# Mutating a minibinder against a YlxR domain-containing protein

The target was a YlxR domain-containing protein from Bacillota.

Target sequence: MKNFPKETRTCIACKSKKDKNDCIRIAKLNNGEIYVDEESKLGGRGVYICQENTCIKKVISKNLLNKSFKINVKKDIYDHISERIQ

Starting binder: SILKERLFEENTERFREFLIALGLSSSEAEELFSHFSEVFRGILRGGDPDSQWNYFSRQARSIVSDSEIRFYILDMVNDLIFSAADILEEEEED

Predicted complex (target, then binder):
């Protein structure tokens, strides 16, 4: 990979800028399907969550993905994210 | 409006620096920067972030053929657009 600048992303829970590589990316693809984007390569509309337990718990408890994607996000996605809690 | 001017300057400067690092042709970089600036002004004027994102995505697809590079650009622009919209929304609530 050529000399890309160090990239940050905004966590949807805490609104702080975090190193992209320390975040979980959730992608909503053009067909409406939503995935946890493990390799940050799926494209589509993306949101980032830093891997702090408080942020992950807030996303789940307040359904923040629903707000970001403007649809009712399936529980399966929230369950997948919850697996990252220590 | 000082917040909006700061957001515009910071985000367009950051995007310009990012484009330079990608090694695009001058023509590709100028087109992308022009579309980003237009979209970002739309956000500052209260435009719908999803509509602005979709517009930029369509332009990028016609300008950049390398899918990996296009993903990096779109992912960066997505963050810049929606974080700015969130900041502006929070200011209104206070």

All structures and binding outcomes here were predicted by computer from a modelled interface, and none was measured.

## 1. L22E and Y72F

Together, L22E in the binder's helix 1 and Y72F in helix 4 were predicted to leave binding about unchanged, so the starting design remained the baseline. Both original side chains lay against target Phe4, and neither replacement did. The binder's Phe18 picked up contact with that ring, which may have compensated.

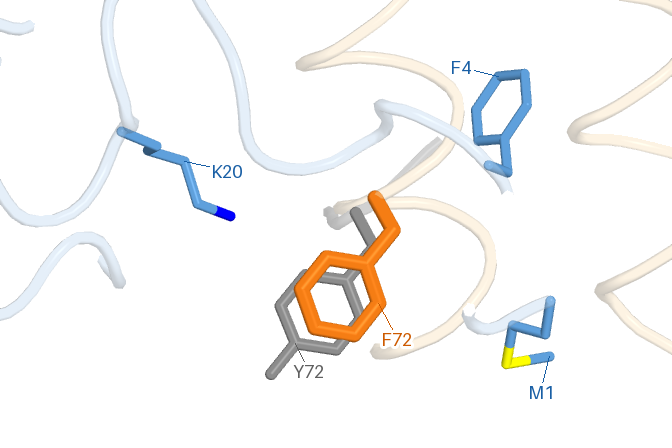
Y72F is shown with target Met1, Phe4 and Lys20, with the old side chain in gray, the new one in orange and target residues in blue. These views use one predicted model apiece and draw its polar contacts as dashes; some don't hold up in repeat predictions, and the text doesn't count them.

## 2. D75Q and N78E

The helix 4 mutations D75Q and N78E were predicted to weaken binding greatly and were dropped. Binder Asp75 had formed salt bridges with target Arg9, Lys20 and Arg25 and a hydrogen bond with target Tyr48, while binder Asn78 had bonded to the backbone of target Gly46. The variant could not be placed reliably on the target. Removing a negative charge from so basic a site was a plausible cause, though neither mutation was tested alone.

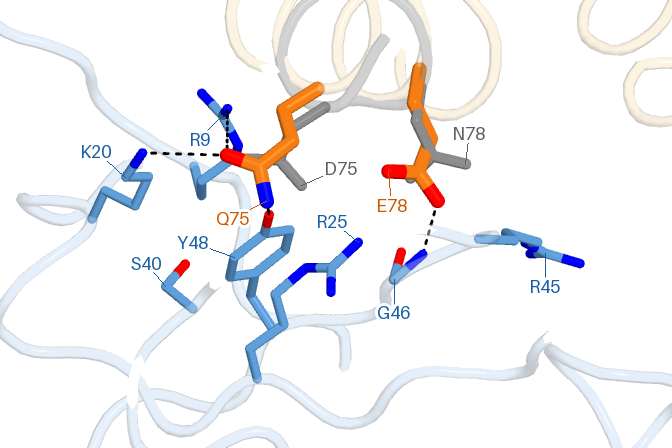
D75Q and N78E are shown with target residues including Arg9, Lys20, Arg25, Gly46 and Tyr48.

## 3. R14T and D50W

Combining R14T in helix 1 with D50W in helix 3 was computed to be unfavorable, and the baseline stood. The shorter Thr14 lost arginine's hydrogen bonding to target Thr8. Trp50 rested against target Arg45, whereas aspartate had paired with target Lys70. The binder also shifted, and its Asp75 lost target Lys20.

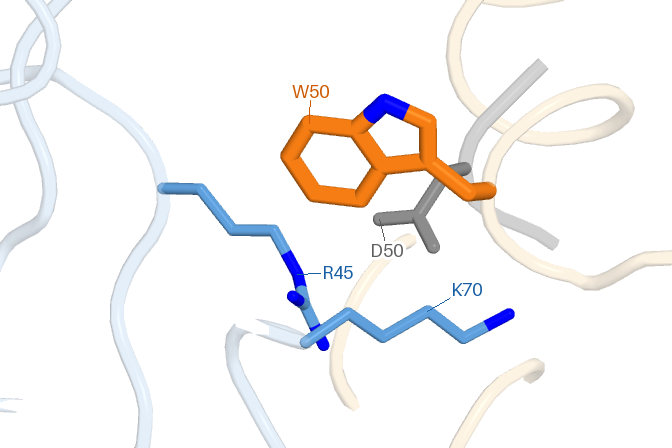
D50W is shown with target Arg45 and Lys70.

## 4. A21V and D79A

A21V in helix 1 and D79A in helix 4 brought a large predicted loss and were discarded. Binder Ala21 had sat against target Pro5. Binder Asp79 had lain along target Arg9 and hydrogen-bonded to both backbone and side chain of target Thr10, which alanine's methyl group cannot do. No dependable binding arrangement emerged, so lost bonds at position 79 could not be distinguished from possible crowding at 21.

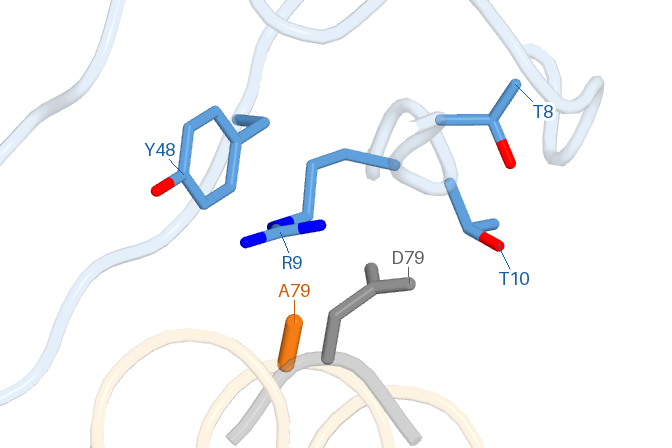
D79A is shown with target Thr8, Arg9, Thr10 and Tyr48.

## 5. D50N

The variant carrying only D50N was expected to be a weaker binder and was not kept. Asparagine resembles aspartate in shape but is neutral, and it traded the salt bridge with target Lys70 for a hydrogen bond to target Arg45. Elsewhere, binder Phe71 lost target Ser40 and binder Asp75 lost target Lys20, as in variant 3. The charge at position 50 therefore seemed to help seat the wider interface.

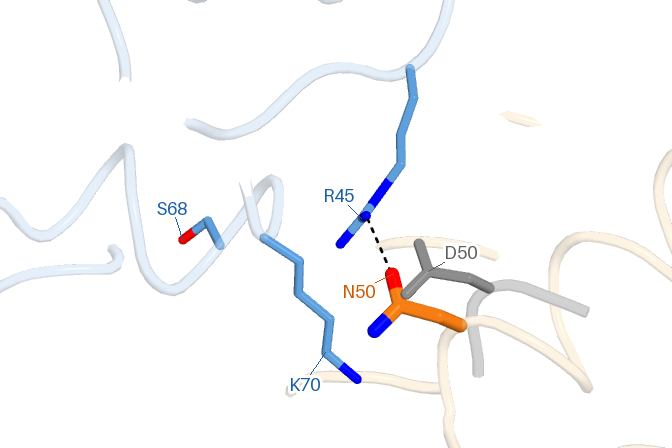
D50N is shown with target Arg45, Ser68 and Lys70.

## 6. F18R and L22M

Predicted binding hardly moved with F18R and L22M in helix 1, and neither was adopted. Arg18 still lay against target Pro5 and added a salt bridge to target Glu7, while Met22 preserved the nonpolar contact with target Phe4. New salt bridges need not help, perhaps because charged groups must give up water to form them.

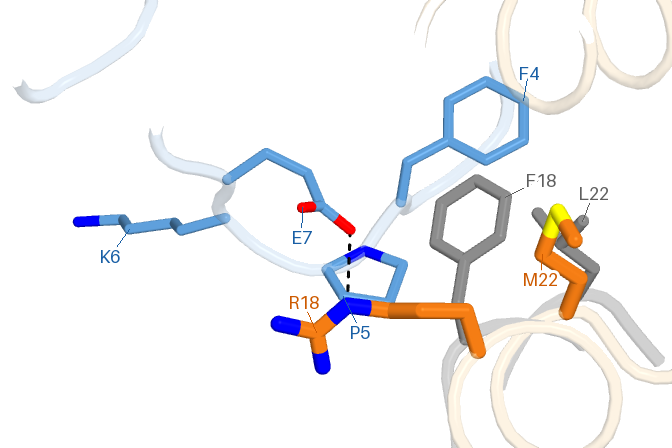
F18R and L22M are shown with target Phe4, Pro5, Lys6 and Glu7.

## 7. E90F and D94Q

E90F, late in helix 4, and D94Q, at the binder's C-terminus, were predicted to strengthen binding, and both entered the baseline. Glu90 had only grazed target Lys15, and Asp94, Phe90 and Gln94 made no lasting contact with the target. The contacts did not explain the gain.

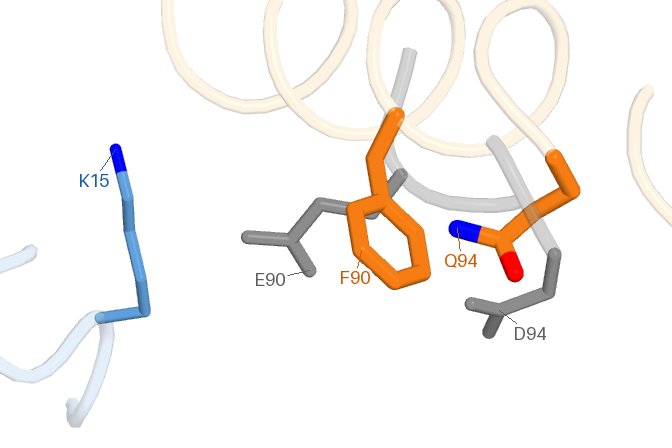
E90F and D94Q are shown with target Lys15.

## 8. L22M and D75H

The predicted effect of L22M with D75H was strongly negative, so the pair was set aside. His75, bulkier than aspartate and mostly neutral, lost its salt bridges and merely brushed target Arg9, Arg25 and Leu42. The binder moved, taking Met22 off target Phe4. Its Asp79 took over bonds to target Arg9, Arg25 and Tyr48, but its Asp48 lost target Lys70. Since L22M had been tolerated in variant 6, D75H was the likelier cause.

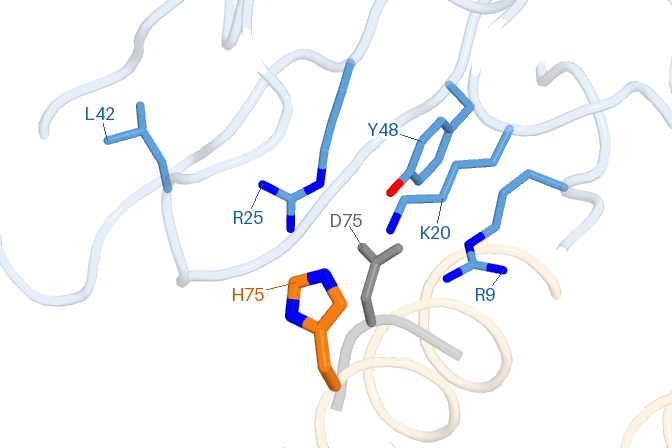
D75H is shown with target Arg9, Lys20, Arg25, Leu42 and Tyr48.

## 9. I43V and M76Q

I43V in helix 2 and M76Q in helix 4 were computed to be roughly neutral, leaving the baseline in place. Neither residue at position 43 engaged the target consistently. The amide of Gln76 hydrogen-bonded to target Arg9, which methionine had scarcely reached. Binder Arg14 meanwhile lost its bond to the backbone of target Thr8, possibly offsetting this.

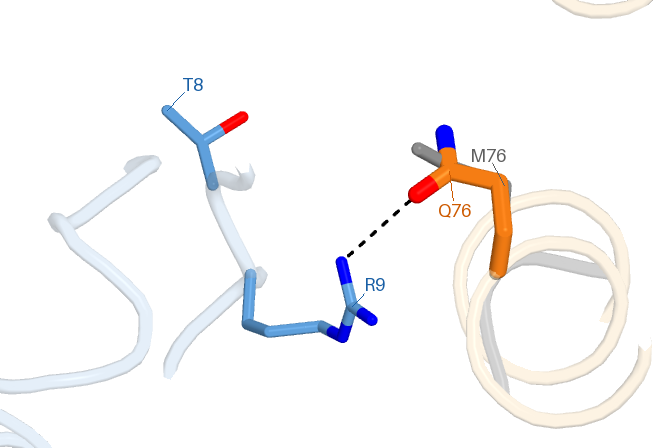
M76Q is shown with target Thr8 and Arg9.

## 10. Y72F and D75F

Y72F and D75F, both in helix 4, gave a predicted loss and were not carried forward. Phe72 had no stable target partner. In a shifted complex, Phe75 lay against target Arg25, Ser40, Lys41 and Gly43. That packing apparently could not replace aspartate's salt bridges and hydrogen bond, although the loss was smaller than in variants 2 and 8.

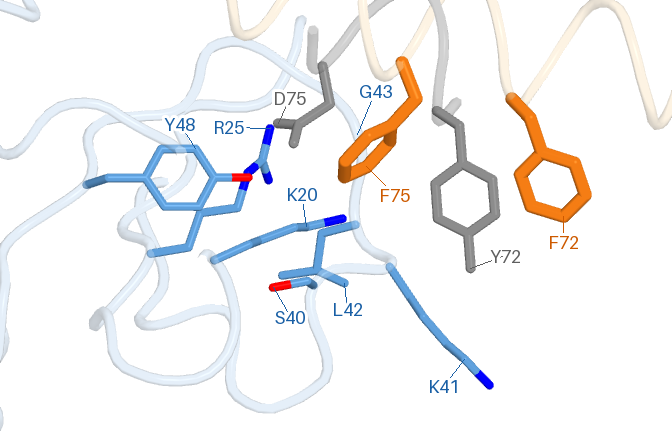
D75F and Y72F are shown with target residues including Arg25, Ser40, Lys41, Gly43 and Tyr48.

## 11. F71Y and S83R

With F71Y and S83R in helix 4, the design was expected to be a much weaker binder, and the baseline held. Tyr71 kept phenylalanine's contacts with target Arg25 and Gly43 but not Ser40 and Lys41. Arg83 pressed against target Thr10, which serine had touched only lightly. A long, positive side chain may have suited this basic surface poorly, but the modest contact changes did not account for so large a loss.

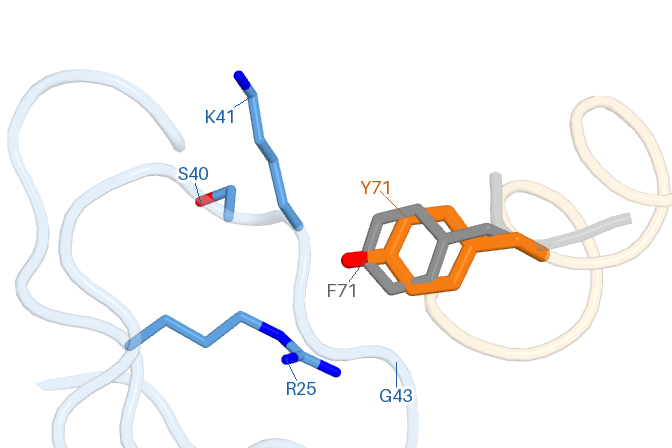
F71Y is shown with target Arg25, Ser40, Lys41 and Gly43.

## 12. N78S

N78S alone, in helix 4, produced a predicted gain and joined the baseline. Asparagine's hydrogen bond to the backbone of target Gly46 disappeared, and serine only skimmed target Arg45 and Gly46. The contacts gave no clear reason, though a smaller side chain may have fitted more easily against this stretch of backbone.

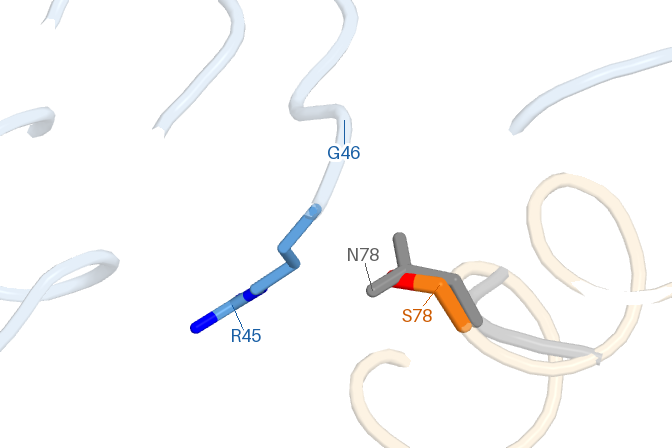
N78S is shown with target Arg45 and Gly46.

## 13. F71Y and M76L

F71Y paired with M76L made little predicted difference, and neither was retained. Tyr71 stayed against target Arg25 and Gly43 and hydrogen-bonded to the backbone of target Ser40, while Leu76 made fuller contact with target Arg9 than methionine had. Tolerance of tyrosine here pointed toward S83R as the problem in variant 11, although the backgrounds differed.

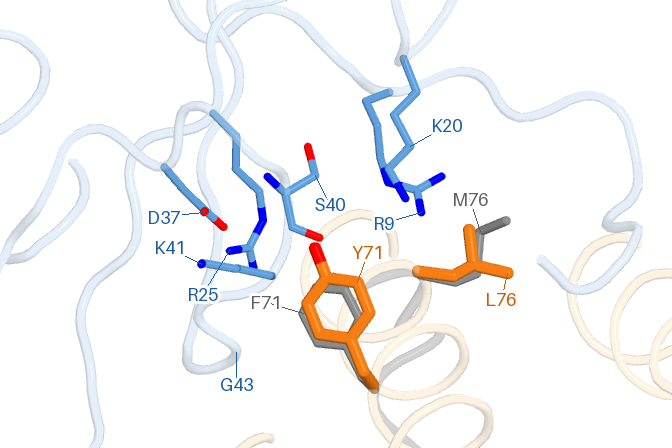
F71Y and M76L are shown with target residues including Arg9, Arg25, Ser40 and Gly43.

## 14. Y72H and M76Q

Y72H with M76Q was computed to be favorable, and this variant became the baseline. In the preceding baseline, Tyr72 had only grazed target Glu7 and Lys20. The smaller, polar ring of His72 both lay against target Phe4 and hydrogen-bonded to target Glu7, while Gln76 again bonded to target Arg9. Binder Asp66 and Glu68 gained salt bridges to target Lys2, although binder Asp75 lost target Lys20. Because M76Q had brought no gain in variant 9, the histidine or the combination was probably responsible.

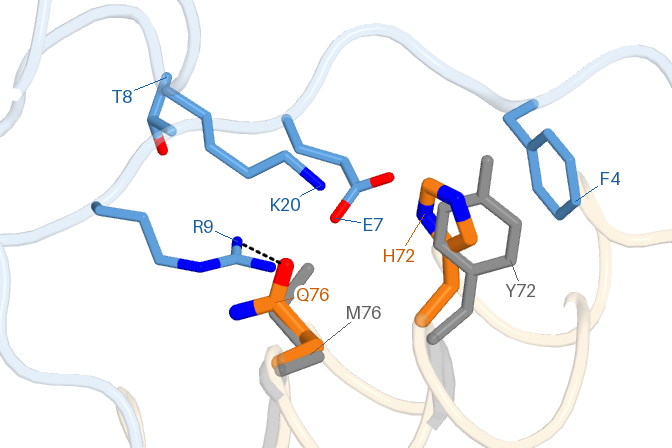
Y72H and M76Q are shown with target Phe4, Glu7, Thr8, Arg9 and Lys20.

## 15. W53Y and H72Y

W53Y in helix 3 and the reversion H72Y were predicted to weaken binding sharply and were rejected. The broad ring of Trp53 had covered target Gly44 and Arg45, a contact that tyrosine did not maintain. Tyr72 met target Phe4 and Pro5, hydrogen-bonding to the latter's backbone instead of to target Glu7. Both changes may have contributed.

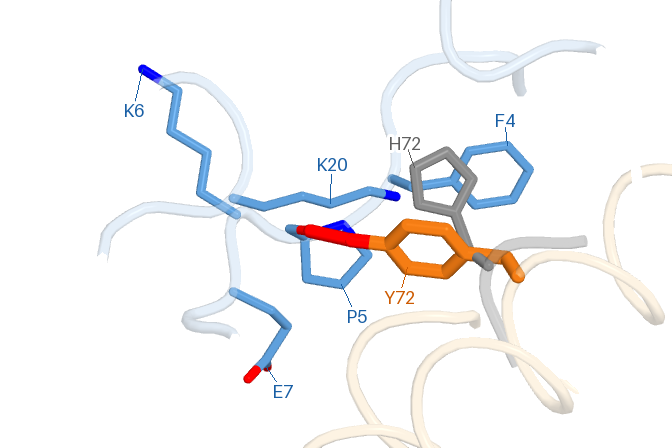
H72Y is shown with target Phe4, Pro5, Lys6, Glu7 and Lys20.

## 16. F71Q and S78E

For F71Q with S78E, both in helix 4, the predicted effect was strongly negative, and the baseline stayed. Gln71 lost the aromatic ring's packing against target Arg25, Ser40 and Gly43, while Glu78 lay against target Arg45 without forming a salt bridge. The binder shifted, separating its Asp48 and Asp50 from target Lys70. Either the missing ring or the longer side chain at 78 could have been responsible.

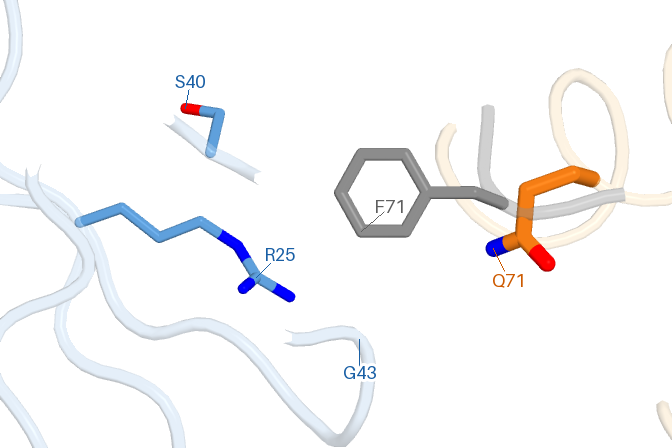
F71Q is shown with target Arg25, Ser40 and Gly43.

## The resulting design

The best design was variant 14, which carried Y72H, M76Q, N78S, E90F and D94Q and was expected to be a much stronger binder than the starting design.

Final binder: SILKERLFEENTERFREFLIALGLSSSEAEELFSHFSEVFRGILRGGDPDSQWNYFSRQARSIVSDSEIRFHILDQVSDLIFSAADILEFEEEQ

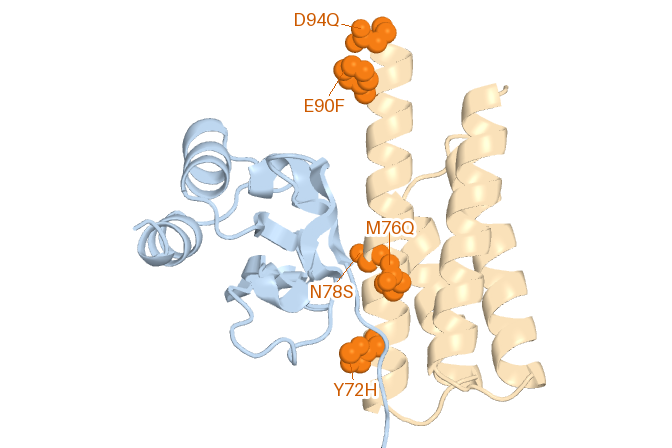
The final complex is shown with the target in pale blue, the binder in pale orange and side chains that differ from the start as orange spheres.

## What this target wants from a binder

The predictions favored acidic side chains facing the target's basic surface. On the binder's helix 4, Asp75 engaged target Arg9, Arg25 and Tyr48, Asp79 bonded to target Thr10, and Asp86 paired with target Lys15. Binder Asp48 and Asp50 held target Lys70, and binder Asp66 and Glu68 held target Lys2.

Around these charges, the favored binder had an aromatic ring at 71 against target Arg25 and Gly43, tryptophan at 53 over target Gly44 and Arg45, and a small serine at 78. Histidine at 72 and glutamine at 76 were favored as a pair, reaching target Phe4, Glu7 and Arg9. Binder Phe90 and Gln94 helped together for no evident reason, while positions 18 and 22 tolerated change.

The predictions argued most clearly against removing the binder's charge at 50 or 75. On the less certain evidence of paired mutations, they also disfavored alanine at 79, arginine at 83, glutamate at 78, glutamine at 71 and tyrosine at 53.